# Editing a nanobody against a Lactobacillus bacteriocin immunity protein

The surface this nanobody covers is made of two helical stretches and the loop between them. It belongs to a bacteriocin immunity protein from Lactobacillus, and it offers exposed hydrophobic side chains bordered by acidic, basic and neutral polar ones.

The target sequence: MARKKKFPKGKSMIGVGALNELKPQNDNFVIKVRSLIDANPEVMANQTIMKFLELALFRANEGEPVNEVAKTLDDELSGYLVKNGFKAPKGVQGLQRELKQYTEVL

The starting nanobody: QVQLQESGGGLVQAGGSLRLSCAASGYTDGIFIMGWYRQAPGKEREFVAAIVNTGLINYADSVKGRFTISRDNAKNTVYLQMNSLKPEDTAVYYCAALLDDDDGTDYWGQGTQVTVSS

Predicted complex (target, then binder):
């Protein structure tokens, strides 16, 4: 498992160090998304929304930058909202508000 | 409260163009998404195009490449430029807005008729 850490150089160990710096933020994101699912049965029952969430969880667990994962998820949820006449499972807009904290960190 | 005022509908020949406008007034700071929907007689209302407050734009597949949604930066007004119009685009076009609140409050305009003759 390659990891990423921001440090002065990009030496052989930088990949490991970079992942260490990103992992806590990715872990926090994963916990937040899982908590939303557990708290909102209507989200869990929606196959389309769950596909977006499961992909985001997978990408975060693979160590992708959380700001990019969160941005893509937010775009997918907004697309669902507009295509479904603003009807979405309870909790979706709350998740989108929570996603803002991850899209602002780089 | 948000109030939405549509304009720009009318009768046009196939292949022609129209530009719809929707001006939002009232509590516009809370608007998350503005967009256009349409409903033809005997059919369900369907999504056309929307712009999210982040700048993200979505189109229905049936209008991609022909319709363009845009926003006036100085006002809370969205436009729908409709080019290469087809008889199948004939419908009442509604402007809609979704608030950024816990309840997902939405507002809809009264609709403007677009008729495309062949």
């Amino acid at each position: 498992m390659a990891r990423k850490k921001k440090f002065p150089k990009g030496k052989s160990m930088i990949g490991v160090g970079a992942l260490n710096e990103l992992k806590p933020q990715n872990d926090n994101f994963v916990i937040k998304v899982r908590s939303l699912i557990d708290a909102n049965p209507e989200v869990m029952a929606n196959q389309t929304i769950m596909k977006f969430l499961e992909l985001a969880l997978f990408r975060a667990n693979e160590g992708e930058p959380v700001n990019e994962v969160a941005k893509t998820l937010d775009d997918e949820l907004s697309g669902y909202l507009v295509k479904n006449g603003f009807k979405a499972p309870k909790g979706v807009q709350g998740l989108q508000r929570e996603l803002k904290q991850y899209t602002e960190v780089l | 409260q948000v109030q939405l005022q549509e304009s720009g509908g009318g009768l046009v020949q196939a292949g022609g163009s129209l530009r719809l406008s929707c001006a939002a007034s009232g509590y516009t700071d809370g608007i998350f998404i503005m967009g256009w929907y349409r409903q033809a007689p005997g059919k369900e209302r369907e999504f056309v195009a929307a712009i999210v407050n982040t700048g993200l734009i979505n189109y229905a597949d049936s209008v991609k490449g022909r319709f363009t949604i845009s926003r006036d930066n100085a006002k809370n007004t969205v436009y729908l430029q409709m080019n290469s119009l087809k008889p199948e685009d004939t419908a009442v076009y509604y402007c809609a807005a979704l608030l950024d609140d816990d309840d997902g409050t939405d507002y809809w305009g009264q609709g403007t008729q677009v008729t495309v003759s062949s």

Residues are numbered sequentially along each chain, with no antibody numbering scheme. All structures and verdicts on binding here come from computational prediction, and none has been measured.

At the start, the binder's CDR1, CDR2 and framework gather around target V82, while CDR3 lies against target L81 and F86 and reaches Q93, R97 and K100. Each candidate is made from, and compared with, the best design so far, called the parent.

## Candidate 1: N58->Q and A96->M

With N58->Q in CDR2 and A96->M at the base of CDR3, the modelled interface deteriorates sharply. In the parent, N58 rests on target V82 and A96 on target F86. The candidate has no reliable docking position, so crowding by the longer side chains is only a guess.

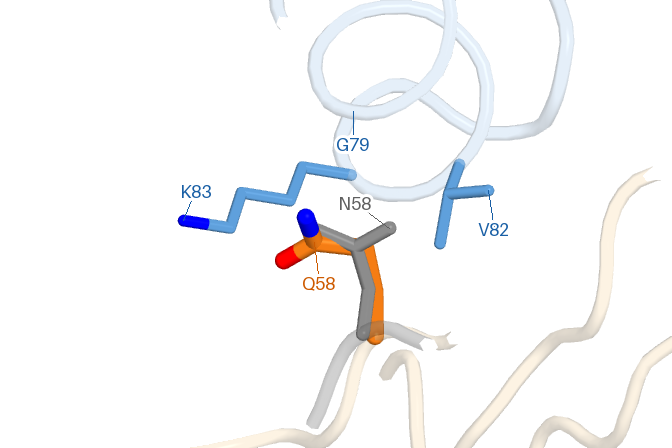
The N58->Q edit beside target G79, V82 and K83, with the old side chain in gray, the new one in orange and target residues in blue. Each close-up shows one of several predicted models, with close polar atoms joined by dashes; only those that persist from model to model count as bonds in the text.

## Candidate 2: L56->H and D106->F

Pairing L56->H in CDR2 with D106->F in CDR3 makes the modelled interface much worse. L56 normally lies against target D75, and D106 against target F86. Histidine near an acid and one phenyl ring near another both sound reasonable, but the prediction settles on no dependable complex, leaving the cause open.

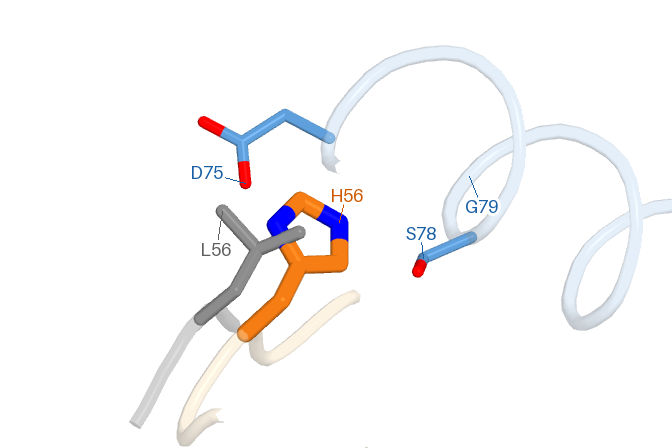
The L56->H edit with target D75, S78 and G79.

## Candidate 3: N58->Q and A96->L

The modelled interface deteriorates when N58->Q comes with A96->L. Q58 still meets target V82 and L96 meets F86. Binder Y37 gains hydrogen bonds to the target backbone at K83 and G85, but binder F47 leaves K83 and D106 leaves F86. Since candidate 1 also has Q58, leucine seems less disruptive than methionine at position 96.

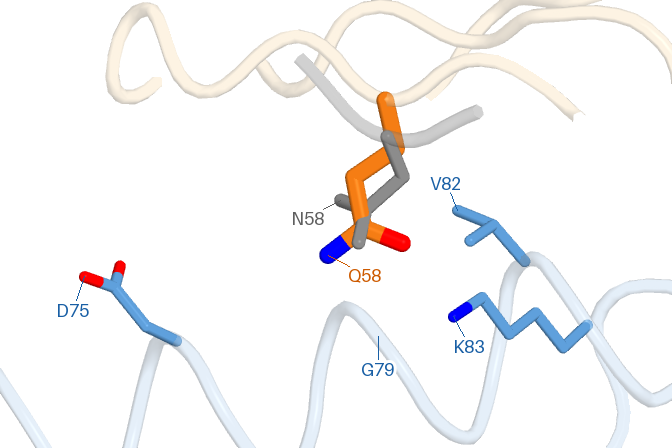
The N58->Q edit with target D75, G79, V82 and K83.

## Candidate 4: N58->R and D106->E

N58->R together with D106->E also sets the modelled interface back. Arginine trades the contact with target V82 for a hydrogen bond to the backbone of D75. E106 stays on target F86, while binder F47 loses K83. The new polar bond may be poor compensation for covering less of a hydrophobic side chain.

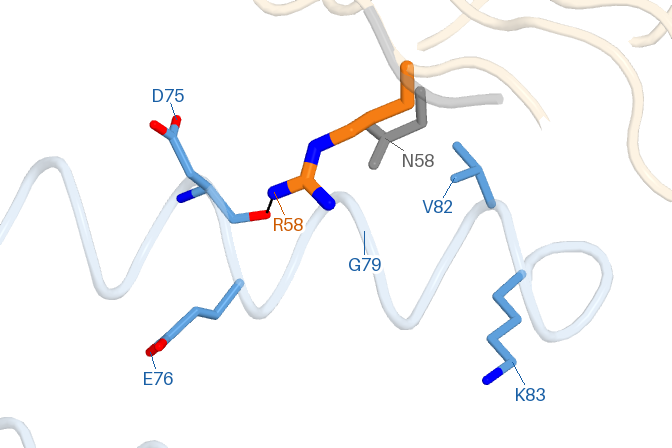
The N58->R edit with target D75, E76, G79, V82 and K83.

## Candidate 5: V52->F and D102->P

After V52->F in CDR2 and D102->P in CDR3, the modelled interface deteriorates. V52 only grazes target S78, whereas the larger F52 lies against both S78 and V82. Proline, however, has no charge and cannot keep D102's salt bridge to target R97. That loss, or a stiffer loop, may outweigh the added packing.

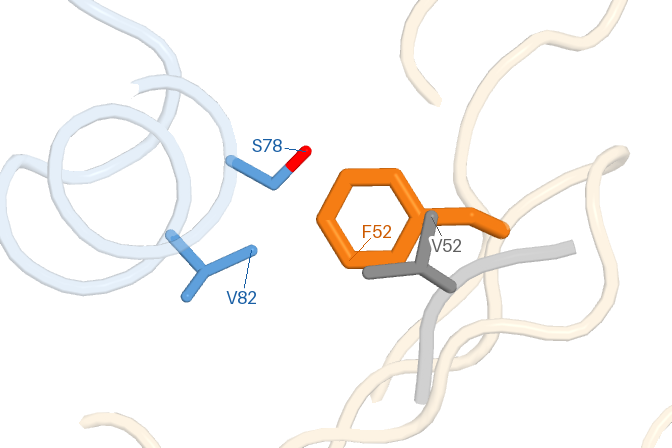
The V52->F edit with target S78 and V82.

## Candidate 6: I33->L

I33->L, a single edit in CDR1, causes a steep deterioration in the modelled interface. I33 nestles among target L81, V82 and F86, and with leucine no trustworthy arrangement emerges. The two side chains are equal in size but branch at different carbons, which suggests that this hydrophobic patch is particular about shape.

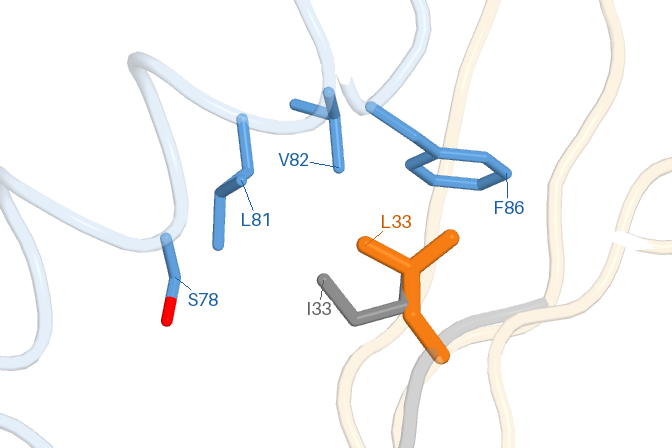
The I33->L edit, overlaid on the parent's pose, with target S78, L81, V82 and F86.

## Candidate 7: D103->E

The modelled interface improves with D103->E in CDR3. Neither acid makes lasting contact with the target, though binder L98 now touches target Q93. The longer side chain may influence how the loop sits, but the contacts offer no direct explanation. This candidate becomes the parent.

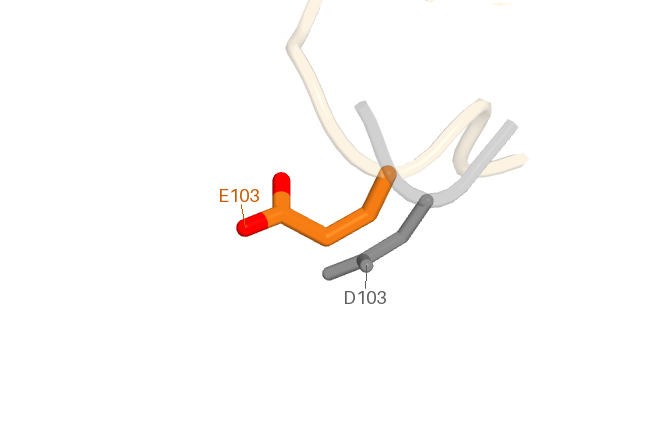
The D103->E edit, with no target residue near enough to draw.

## Candidate 8: F32->L and V52->T

Combining F32->L in CDR1 with V52->T in CDR2 leaves the modelled interface far worse. The parent's F32 lies against target Q93 and Q96, and V52 brushes S78. One edit removes a ring and the other adds a hydroxyl, but without a credible bound structure neither can be singled out.

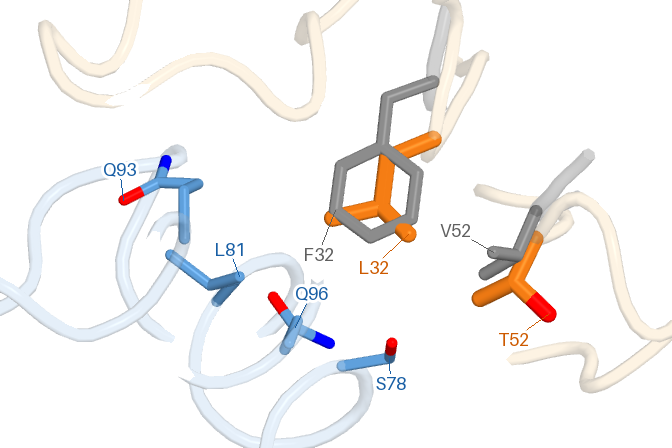
The F32->L and V52->T edits with target S78, L81, Q93 and Q96.

## Candidate 9: F32->K and G104->S

With F32->K and the CDR3 edit G104->S, the modelled interface holds about level. Lysine gives up the ring's packing and only skims target D74, S78, Q93 and Q96. Serine forms a hydrogen bond to target Q93, which glycine hardly reaches, while binder L98 loses that residue. Gains and losses appear to cancel, and the parent stays.

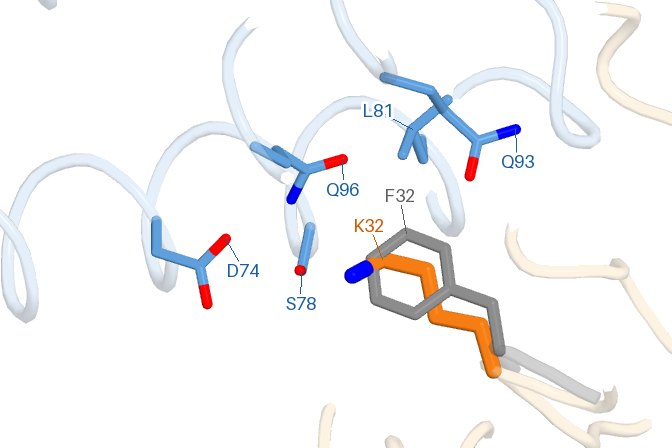
The F32->K edit with target D74, S78, L81, Q93 and Q96.

## Candidate 10: L99->F

L99->F in CDR3 makes little difference to the modelled interface. Both residues bond to target Q93 through their own backbone, which probably explains why the side chain can change. The edit is not kept.

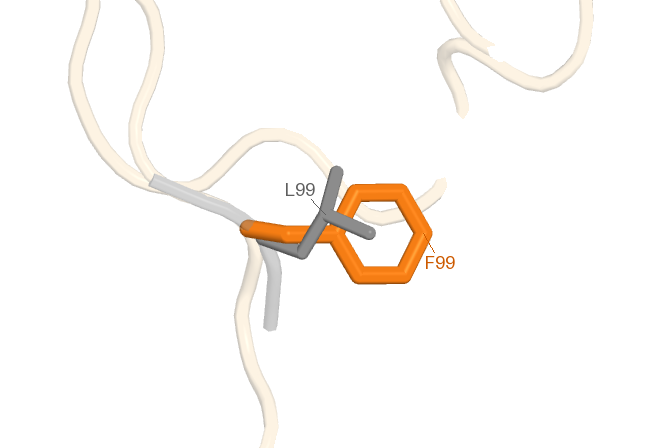
The L99->F edit, with no target residue within drawing range.

## Candidate 11: F32->K and T54->N

When F32->K is paired with T54->N in CDR2, the modelled interface improves. The ring's packing on target Q93 and Q96 gives way to a hydrogen bond from lysine to Q96, a sensible match for a polar amide. T54 just reaches target D74, and N54 lightly touches K71, D74 and D75. Binder Y37 also adds packing on target F86, and the backbone of binder D101 bonds to Q93.

Lysine brings no net gain in candidate 9, so its companion edit seems to matter. Both edits pass to the new parent.

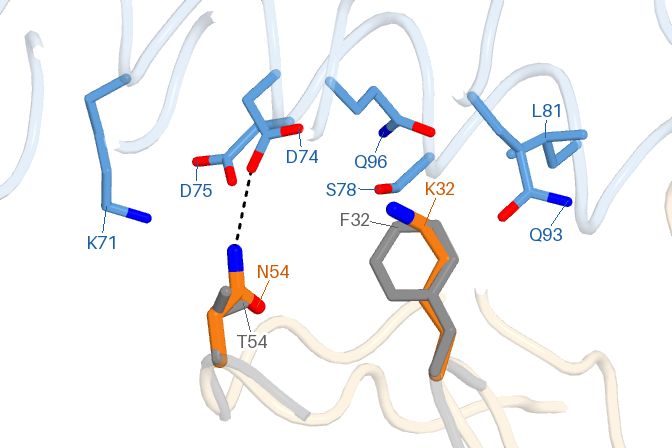
The F32->K and T54->N edits with target K71, D74, D75, Q93 and Q96.

## Candidate 12: D100->T

The modelled interface deteriorates badly on making D100->T in CDR3. The parent's aspartate forms salt bridges with target R97 and K100, while neutral threonine keeps no stable contact. The binder also loses its hydrogen bonds from K32 to target Q96 and from L99 to Q93, along with I33's packing on L81. With only this residue changed, its charge looks like an anchor for the surrounding contacts.

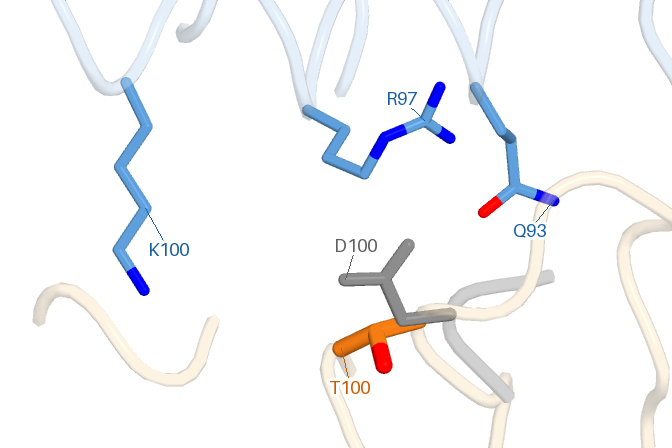
The D100->T edit with target Q93, R97 and K100.

## Candidate 13: G104->N and D106->T

Two CDR3 edits, G104->N and D106->T, bring a large deterioration in the modelled interface. Where glycine scarcely meets target Q93, asparagine makes hydrogen bonds involving K87, A88 and Q93, and T106 retains target F86. Yet binder D100 loses its salt bridge to target R97, and K32 its bond to Q96. The new contacts may pull the loop away from a better position.

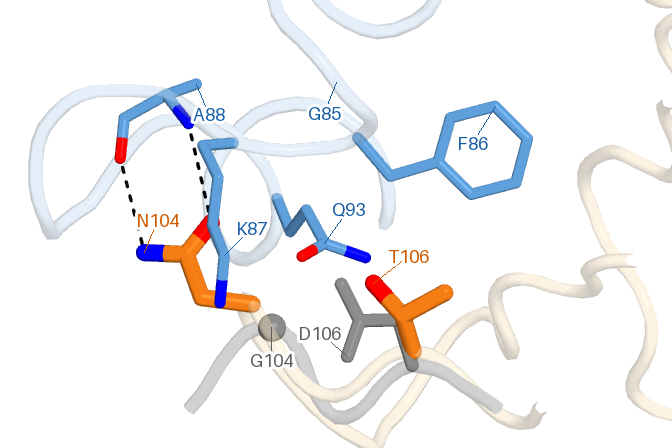
The G104->N and D106->T edits with target G85, F86, K87, A88 and Q93.

## Candidate 14: M34->T and N58->F

M34->T in CDR1 and N58->F in CDR2 improve the modelled interface. Position 34 has no persistent target contact before or after. N58 packs only against target V82, but the phenyl ring spreads across S78, G79 and V82, where glycine's lack of a side chain plausibly leaves room for a flat group. Binder K32 gains target Q93, while Y37 loses F86.

The ring is the more visible explanation, although an indirect contribution from T34 cannot be excluded. Both edits are carried forward.

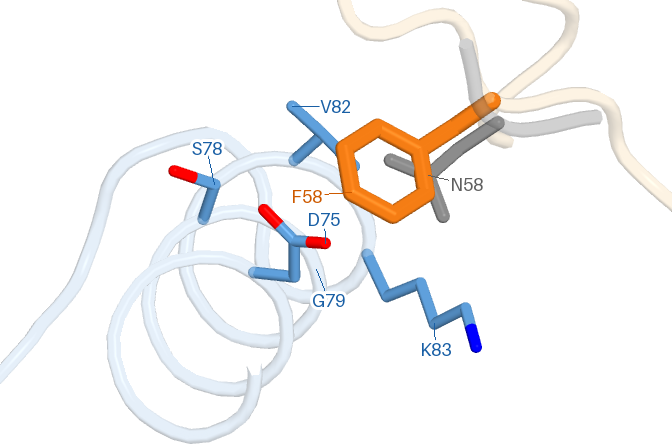
The N58->F edit with target D75, S78, G79, V82 and K83.

## Candidate 15: D101->S

The modelled interface is essentially unchanged by D101->S in CDR3. Serine preserves the backbone hydrogen bond to target Q93, though binder K32 stops packing there. Unlike its neighbor at position 100, this acid seems dispensable. The parent remains as it is.

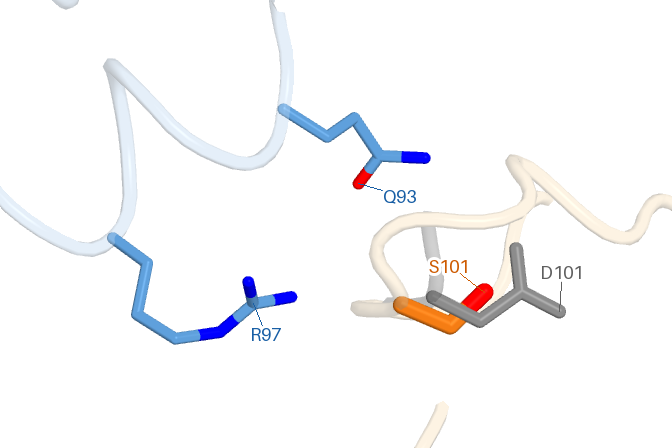
The D101->S edit with target Q93 and R97.

## Candidate 16: F58->Q and L98->G

Under F58->Q in CDR2 and L98->G in CDR3, the modelled interface deteriorates severely. The edits remove the ring over target S78, G79 and V82 and the leucine against target L81 and F86. No convincing complex is predicted, as might be expected from stripping so much hydrophobic cover at once.

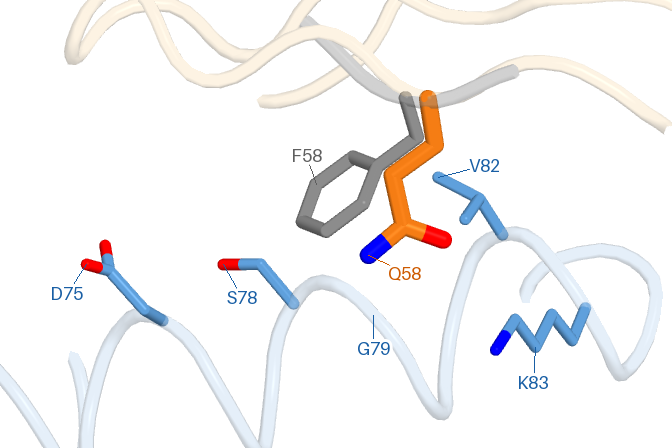
The F58->Q edit with target D75, S78, G79, V82 and K83.

## Candidate 17: L56->W and D102->G

L56->W in CDR2 plus D102->G in CDR3 yields a poorer modelled interface. Tryptophan sits on target D75 as leucine does, but glycine forfeits the salt bridge to target R97. Binder K32 pairs with target D74 and N54 bonds to D75, while binder I33 and L98 both let go of L81. As in candidate 5, losing D102 is a plausible cause, but it is not tested alone.

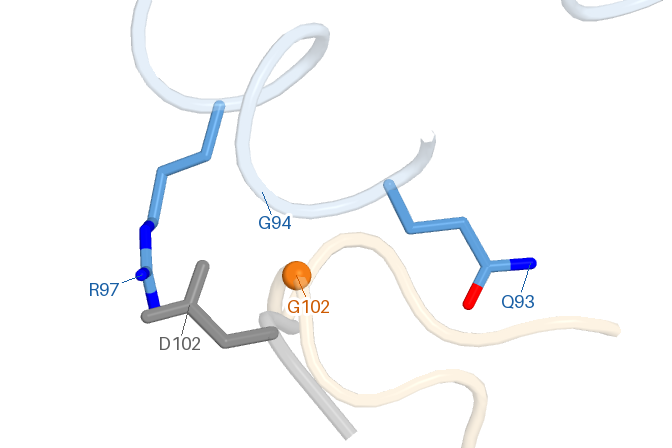
The D102->G edit, with the parent overlaid on the new pose, beside target Q93, G94 and R97.

## Candidate 18: D100->E and D101->N

With D100->E and D101->N in CDR3, the modelled interface comes out about the same. The longer acid moves its salt bridge from target R97 to target K100. Backbone bonds from binder positions 99 and 101 to target Q93 disappear, while binder K32 and N54 pick up target D74 and D75. Set beside candidate 12, this suggests that charge matters more than exact length at binder position 100. Neither edit is adopted.

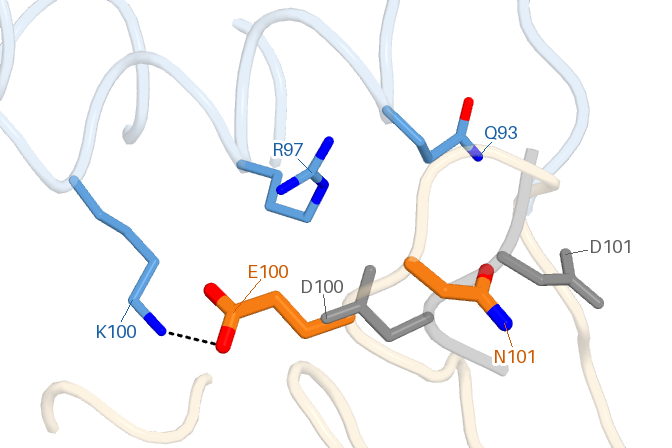
The D100->E and D101->N edits with target Q93, R97 and K100.

## Candidate 19: A50->M and F58->V

The CDR2 edits A50->M and F58->V make the modelled interface deteriorate heavily. Methionine keeps alanine's contact with target V82 and extends to F86. Valine, though hydrophobic, loses the ring's hold on target S78, G79 and V82 entirely. It is probably too short, although methionine's extra bulk could also contribute.

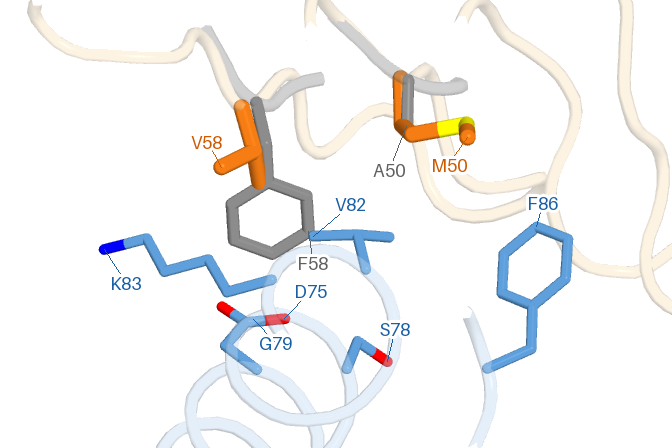
The A50->M and F58->V edits with target D75, S78, G79, V82, K83 and F86.

## The best design

Candidate 14 is the best overall, carrying F32->K, M34->T, T54->N, N58->F and D103->E. Its modelled interface is confidently predicted and greatly improved over the start.

Its sequence: QVQLQESGGGLVQAGGSLRLSCAASGYTDGIKITGWYRQAPGKEREFVAAIVNNGLIFYADSVKGRFTISRDNAKNTVYLQMNSLKPEDTAVYYCAALLDDDEGTDYWGQGTQVTVSS

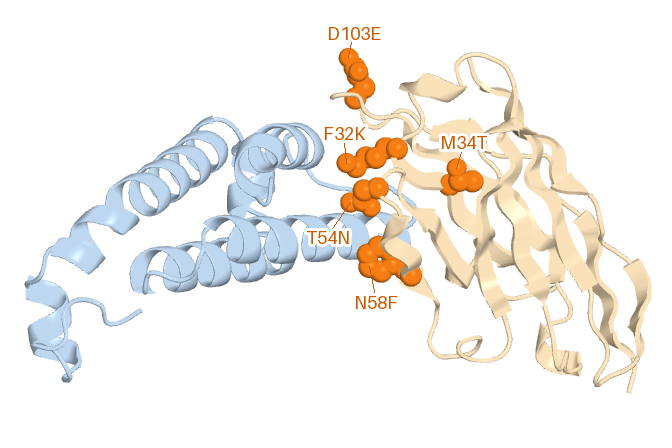
The final complex, with the target in pale blue, the binder in pale orange and the side chains that differ from the start as orange spheres.

## What this target wants

The predictions favor close hydrophobic cover over target L81, V82 and F86. On the binder, that means isoleucine at 33, leucine at 98 and phenylalanine at 58, supported by Y37 and F47. Enlarging the alanines at 50 or 96, or replacing D106, appears only in candidates that fare worse, though always alongside another edit.

At the polar edge, the predictions favor an acid at binder position 100, and probably 102, facing target R97 and K100. Lysine at binder position 32 suits target Q96 when accompanied by N54. Binder positions 99 and 101 reach target Q93 through their backbone and tolerate the side chains tried, while glutamate at 103 helps for reasons the contacts leave unclear.

The changes to avoid, according to these models, are reshaping I33, neutralizing the acids that face R97, and trading hydrophobic cover or a salt bridge for extra hydrogen bonds.